Nanobody substitutions against an AraC-type arabinose-binding/dimerisation domain-containing protein

The target, a bacterial AraC-type arabinose-binding/dimerisation domain-containing protein, or possibly one domain of it: MPRLIEQPVIVKAAGNKPKQIEEFVGRVNSGDESISIARMVSPGGWVEPAQTPDFREMSVVLKGTLQVETREGICEVKAGQAIVLEPGEWVRYSTPDPDGAEYIAVCTPAFSPETVHRDEES

The starting binder, a nanobody (VHH): EVQLLESGGGEVQPGGSLRLSCAASGFTIGSYVMSWYRQAPGKQREWVSTIWPNGKTYYAESVKGRFTISRDNAKNTLYLQMSSLRAEDTAVYYCAKGELILGLGNGFRPEIDYWGQGTLVTVKP

Computed backbone of the complex, before any changes:
Amino acid sequence: MPRLIEQPVIVKAAGNKPKQIEEFVGRVNSGDESISIARMVSPGGWVEPAQTPDFREMSVVLKGTLQVETREGICEVKAGQAIVLEPGEWVRYSTPDPDGAEYIAVCTPAFSPETVHRDEES
Amino acid sequence: EVQLLESGGGEVQPGGSLRLSCAASGFTIGSYVMSWYRQAPGKQREWVSTIWPNGKTYYAESVKGRFTISRDNAKNTLYLQMSSLRAEDTAVYYCAKGELILGLGNGFRPEIDYWGQGTLVTVKP
């Protein structure tokens, strides 16, 4: 039987600006541990702390641009594009476009604060 | 506009039961951490119980086994079923809305952003 997820859980990300995370599937809404699916709504000029997650993260950009900084340089992911980051990759996300960005983030296994391994403020 | 309107308080004898309700508007309660707090005269407001979006519930040790938090997402209403009431449960009971905060180091951390007006529960000595 299919399960209808009738509403997301709302999570606020700490960072240089407020960012809203809508988790539909994952540890804090559906209870799933193998995958999380969240809609990210980021304001313009948002930058999150760098992280080295234990999970694989895949992002599909719906509006605006997601900037992805890695050890290899900076990649811009525009609307209609996606990016895949493997576990153990150092990454810093930002949304420099003045209108911000909207994107879907999928993590396998499901996102958790214990596995994201964020750097101390840098 | 966010509103939290508590009801169901009143006077009750020791050992009695009451059910508190908190009607929420301006947001969907199932998307947030919802809590009950209480404040007895001359004391600090103290945490009573919390329900998370995934349905997990938590209770202060002083009420565990006697109080049950629940919600009805279709009615957008939070409940506190209180039983085996004691004189020390006398307090104004508050409904509270919590946002989950990520990135503060200790996992997901609820932060209260709205409080109700409160409903008085009086347990006779």
């Amino acid at each position: 039987m299919p399960r209808l997820i009738e509403q997301p859980v709302i999570v606020k990300a700490a960072g240089n600006k407020p960012k809203q995370i809508e988790e539909f599937v994952g540890r804090v809404n559906s209870g799933d541990e193998s995958i999380s699916i969240a809609r990210m709504v980021s304001p313009g000029g948002w930058v999150e702390p760098a992280q080295t997650p234990d999970f694989r993260e895949m992002s599909v950009v719906l509006k605006g641009t997601l900037q992805v900084e890695t050890r290899e340089g900076i990649c811009e992911v525009k609307a209609g594009q996606a990016i895949v980051l493997e576990p153990g990759e150092w990454v810093r996300y930002s949304t420099p476009d003045p209108d911000g960005a909207e994107y879907i983030a999928v993590c396998t296994p499901a996102f958790s604060p214990e596995t994201v391994h964020r750097d101390e403020e840098s | 506009e966010v509103q939290l309107l508590e009801s169901g308080g009143g006077e009750v004898q020791p050992g009695g039961s009451l059910r508190l309700s908190c009607a929420a508007s301006g947001f969907t309660i199932g998307s947030y951490v919802m809590s009950w707090y209480r404040q007895a005269p001359g004391k600090q407001r103290e945490w009573v119980s919390t329900i998370w979006p995934n349905g997990k519930t938590y209770y202060a040790e002083s009420v565990k086994g006697r109080f049950t938090i629940s919600r009805d997402n279709a009615k957008n209403t939070l409940y506190l079923q209180m039983s085996s009431l004691r004189a020390e449960d006398t307090a104004v009971y508050y409904c509270a809305k919590g946002e989950l905060i990520l990135g503060l180091g200790n996992g997901f951390r609820p932060e209260i952003d709205y409080w109700g007006q409160g409903t008085l529960v009086t347990v006779k000595p």

The site centres on the target strand from V9 to A13 and on nearby loops, including those carrying V28, F111 and P113. The binder's CDR1 and CDR3 loops make backbone hydrogen bonds to the strand, while CDR2 meets target V9 and the stretch from R27 to N29. Numbering is sequential along each chain and follows no antibody scheme.

All structures and outcomes here are computed predictions, and none is an experimental measurement. Each variant is made from the running best, initially the starting design, and compared with it.

1. L100→E, in CDR3, comes out behind in the prediction. The original leucine rests against target V11 while its backbone hydrogen-bonds to target K12. With glutamate, the binder has no reliable modelled placement. A likely reason is that a carboxylate is costly to bury against a valine, which offers it no polar partner.

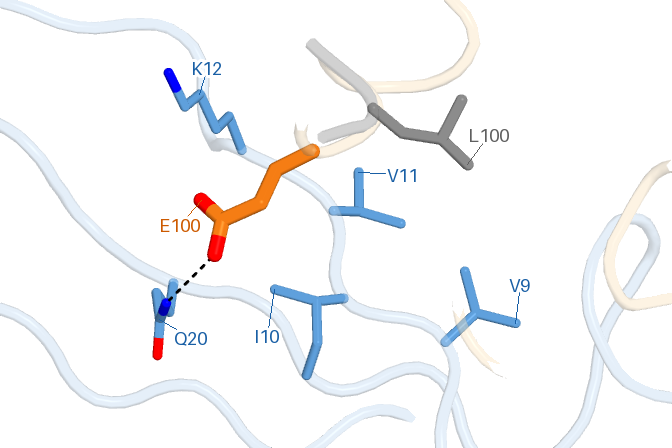
L100→E near target V9, I10, V11 and K12, with the old side chain in gray, the new one in orange and target residues in blue. The close-ups each come from a single predicted structure, whose polar contacts are dashed; the text follows the consensus of the predictions, so the two can differ.

2. With L104→F, also in CDR3, the prediction is about level, and the starting design stays. Neither side chain keeps a steady hold on the target. A hydrogen bond appears between the backbone of binder G107 and target E114, but brings no evident advantage.

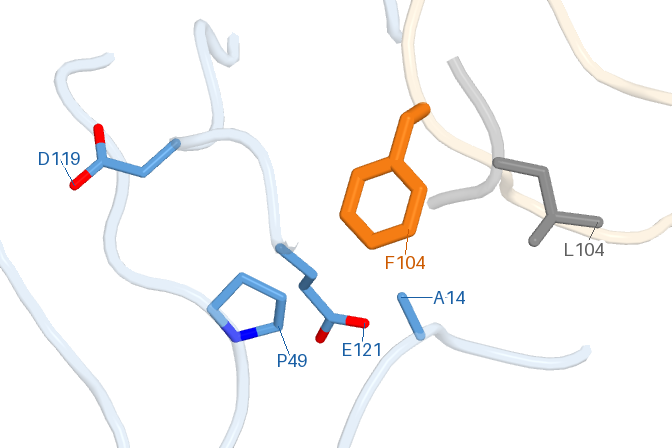
L104→F, with target A14, P49, D119 and E121.

3. Y32→D, in CDR1, puts the variant behind. Tyrosine lies against target I10, and with aspartate the binding pose becomes uncertain. A short, charged side chain is probably a poor replacement for a broad ring over this hydrophobic part of the strand.

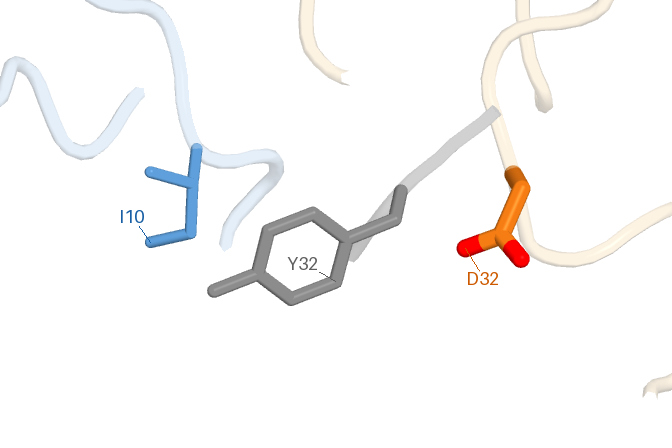
Y32→D beside target I10.

4. G30→N and S31→A, made together in CDR1, come out behind. Beforehand, binder G30 only grazes target Q7, while S31 hydrogen-bonds to the backbone of target P8 and pairs its own backbone with that of I10. The variant cannot be placed with confidence. Losing the serine hydroxyl is a plausible cause, though this pair does not separate the two effects.

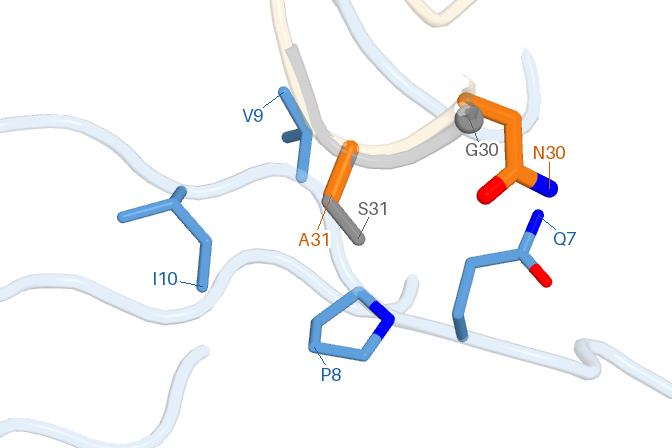
G30→N and S31→A laid onto the earlier design's pose, with target Q7, P8, V9 and I10.

5. E99→L, in CDR3, comes out ahead in the prediction and gives a new running best. Glutamate touches target K12, whereas leucine reaches both K12 and I10, and neighbouring binder L100 gains contact with target V28. An acid might seem the natural partner for lysine, but the modelled glutamate only packs against it. Leucine probably better suits the nonpolar surface formed by the isoleucine and the lysine's hydrocarbon stem.

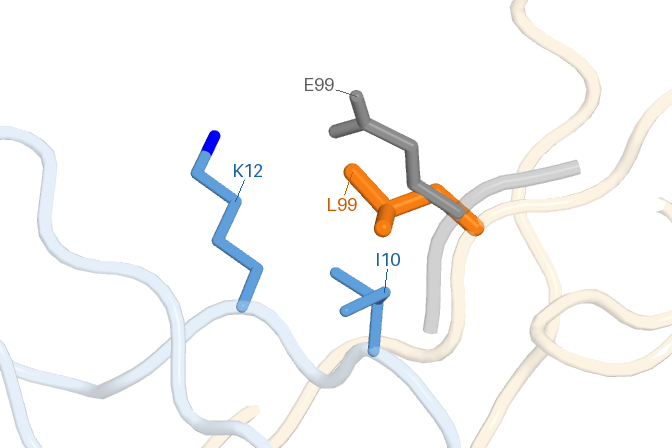
E99→L, with target I10 and K12.

6. G103→N, in CDR3, makes no clear difference and is not kept. Glycine brushes target R118, and asparagine finds no lasting partner. Elsewhere, binder L104 picks up target P49 while binder L100 loses target V28, changes that may offset each other.

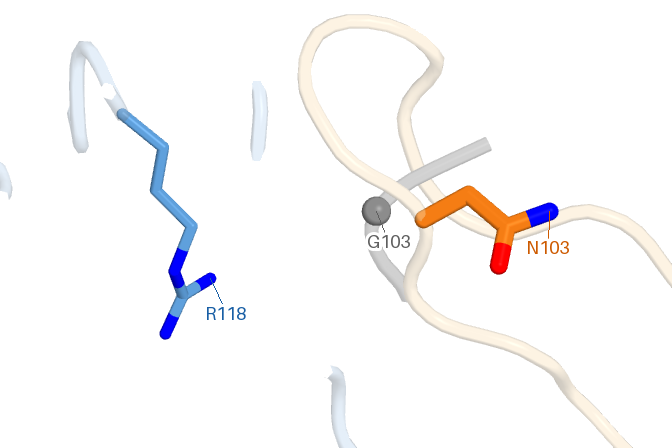
G103→N near target R118.

7. The variant with L99→W falls far behind. Leucine fits against target I10 and K12, but tryptophan leaves the binder without a dependable pose. Hydrophobic character alone is apparently not enough here, and the rigid indole may be too large for the space beside the strand.

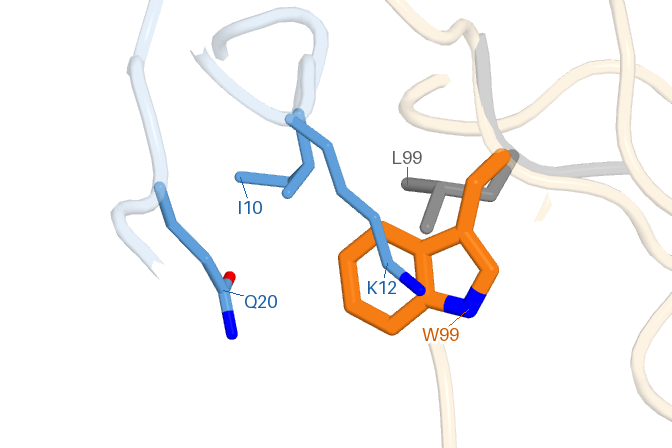
L99→W, with target I10, K12 and Q20.

8. F108→Y, in CDR3, comes out ahead and joins L99 in the running best. Phenylalanine contacts target V11, V28, F111 and P113, and tyrosine keeps all but F111. Binder L102 gains further backbone hydrogen bonding with target A14, while binder L100 loses target V28. The added hydroxyl has no identified hydrogen-bond partner on the target, so the benefit may come from a small shift in how the loop sits.

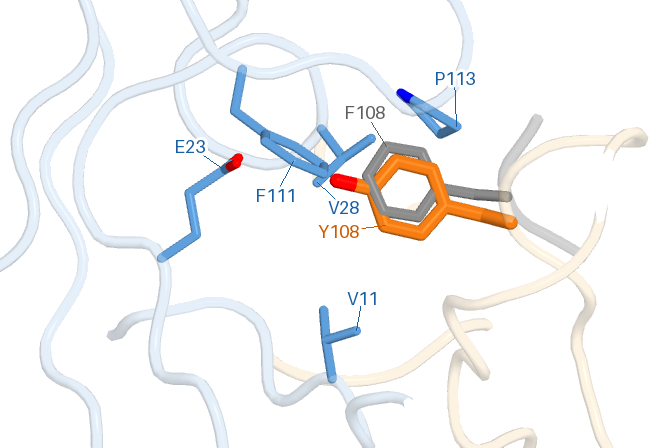
F108→Y among target V11, E23, V28, F111 and P113.

9. L102→T, in CDR3, lands far behind in the prediction. Leucine packs against target F111 and P113, with backbone hydrogen bonds to target K12 and A14. Threonine keeps the K12 bond and touches target V11, but loses the rest. New contacts from binder L100 to target V28 and binder Y108 to target F111 do not compensate. The shorter, more polar side chain probably cannot bridge from the strand to the hydrophobic loop residues.

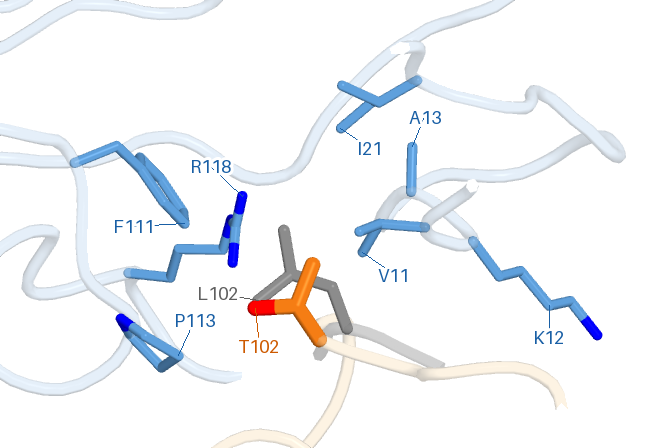
L102→T, with target V11, K12, A13, F111 and P113 among the residues drawn.

10. On its own, S31→A comes out far behind. Alanine preserves the backbone pairing with target I10 but has no hydroxyl to bond to the backbone of target P8. No other contact changes, which points to that hydrogen bond as an important anchor for CDR1. Its loss may also have contributed to the result for variant 4.

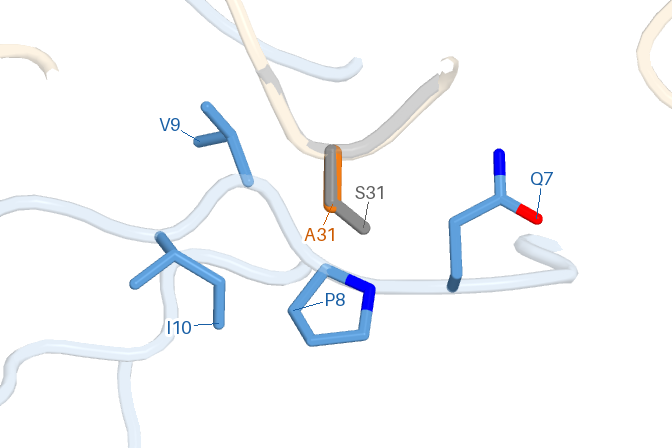
S31→A beside target Q7, P8, V9 and I10.

11. Combining G30→Y and Y32→I in CDR1 leaves the variant far behind. In the running best, G30 lightly touches target Q7 and N29, and Y32 covers target I10. After the substitutions, no pose is predicted with confidence. Tyrosine may crowd the loop where glycine fits, or isoleucine may fail to replace the ring, but neither can be singled out.

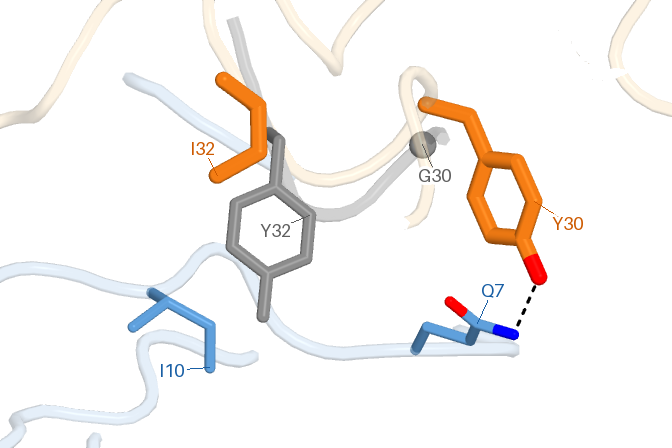
G30→Y and Y32→I, with target Q7 and I10.

12. P110→V, in CDR3, moves ahead in the prediction and is carried forward with L99 and Y108. Neither proline nor valine has a stable contact with the target. Elsewhere, however, binder L102 and L104 now pack against target R118, and the backbone of binder G103 hydrogen-bonds to it, while binder L99 loses target I10. The effect seems indirect: removing proline's backbone constraint may let CDR3 settle around the arginine.

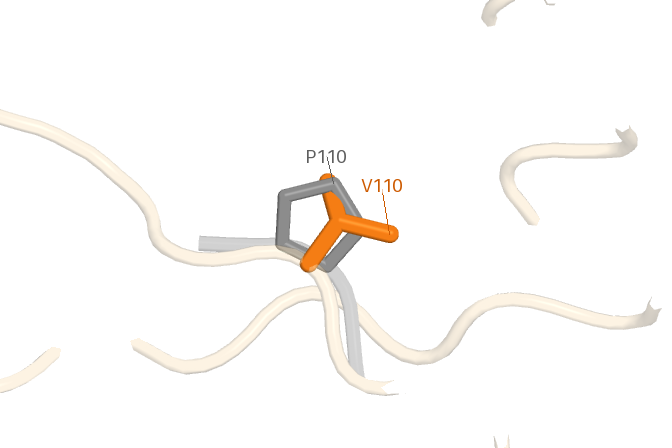
P110→V, with no target residue close enough to be drawn.

13. With S31→T, the design comes out far behind. Threonine rests against target Q7 and P8, but makes neither serine's hydrogen bond to P8 nor the backbone bond to target I10. Binder L100 regains target V28, without rescuing the variant. Although threonine retains a hydroxyl, its extra methyl group probably prevents the close approach these bonds need.

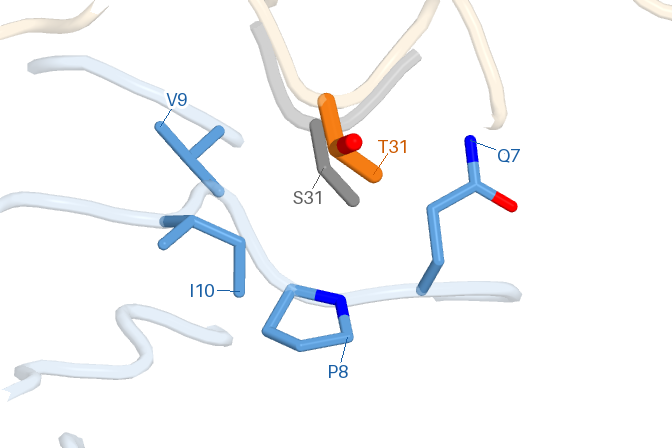
S31→T, with target Q7, P8, V9 and I10.

14. L99→V and L104→F together come out ahead, and both enter the running best. Valine keeps leucine's contact with target K12. At binder position 104, leucine touches target P49 and R118, whereas phenylalanine lies against P49, D119, E120 and E121. Binder L100 also gains target V28, and the backbone of binder L102 gains a hydrogen bond to target R118. The ring may offer a broad surface for the target's C-terminal tail. Yet L104→F alone is level in variant 2, so any benefit from it may depend on the intervening substitutions, and V99 could also be responsible for the gain.

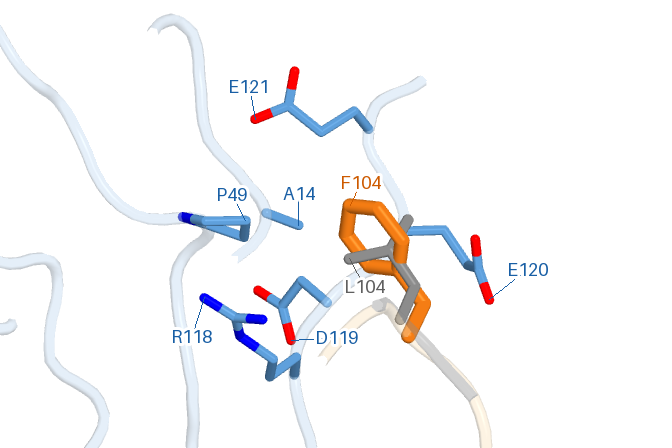
L104→F, with target A14, P49 and R118 through E121.

15. T28→L, in CDR1, comes out about even, so threonine stays. Threonine sits against target Q7, which leucine only skims. This contact appears to contribute little, perhaps because it lies at the edge of the site.

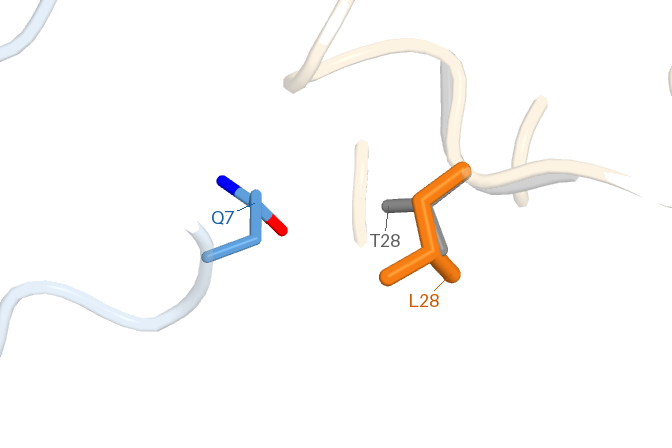
T28→L beside target Q7.

16. The reversion Y108→F comes out behind in the prediction. Both rings contact target V11, V28 and P113, so the contacts do not explain the difference. The result agrees with variant 8, showing the same preference for tyrosine in a different background.

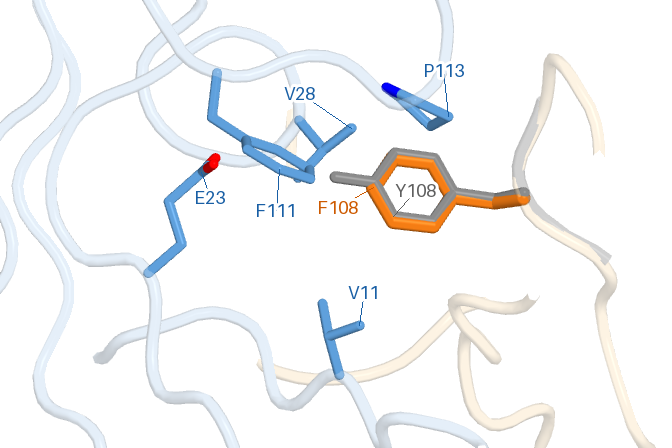
Y108→F, with target V11, E23, V28, F111 and P113.

The overall best is variant 14, which carries E99→V, L104→F, F108→Y and P110→V relative to the start. It comes out far ahead of the starting design in the prediction, and its interface is modelled with confidence.

Its sequence: EVQLLESGGGEVQPGGSLRLSCAASGFTIGSYVMSWYRQAPGKQREWVSTIWPNGKTYYAESVKGRFTISRDNAKNTLYLQMSSLRAEDTAVYYCAKGVLILGFGNGYRVEIDYWGQGTLVTVKP

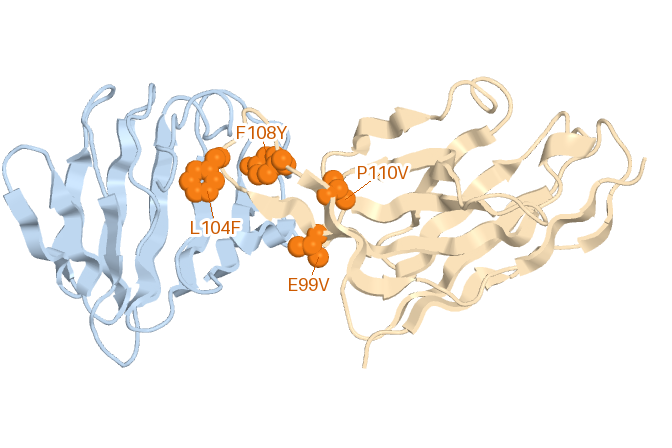
The whole final complex, with the target in pale blue, the binder in pale orange and the side chains that differ from the start as orange spheres.

Against this target, the predictions favor a binder that hydrogen-bonds along the backbone from I10 to A14 and covers the hydrophobic side chains nearby. In CDR1, this means serine at binder position 31, small enough to sit close and able to bond to target P8, with Y32 over target I10. In CDR3, it means L100 against target V11 and V28, and L102 reaching target F111 and P113. Binder position 108 does better with tyrosine than phenylalanine, and position 99, beside target K12, suits a modest aliphatic side chain such as leucine or valine.

The predictions also favor valine over proline at binder position 110, apparently because it helps CDR3 engage target R118. Binder F104 extends contact along the target's tail, though it comes out ahead only when introduced with V99. In CDR2, W52, P53 and N54 contact target V9 and the loop around V28, but their preferences are untested. The substitutions tried at binder positions 28 and 103 make little difference.

The binder changes that the predictions disfavor are an acid at 32 or 100, tryptophan at 99, a short polar residue such as threonine at 102, and either removing the hydroxyl or adding a methyl at 31. Keeping G30 is the cautious choice, since both variants that replace it fall behind, although each also changes a neighbour.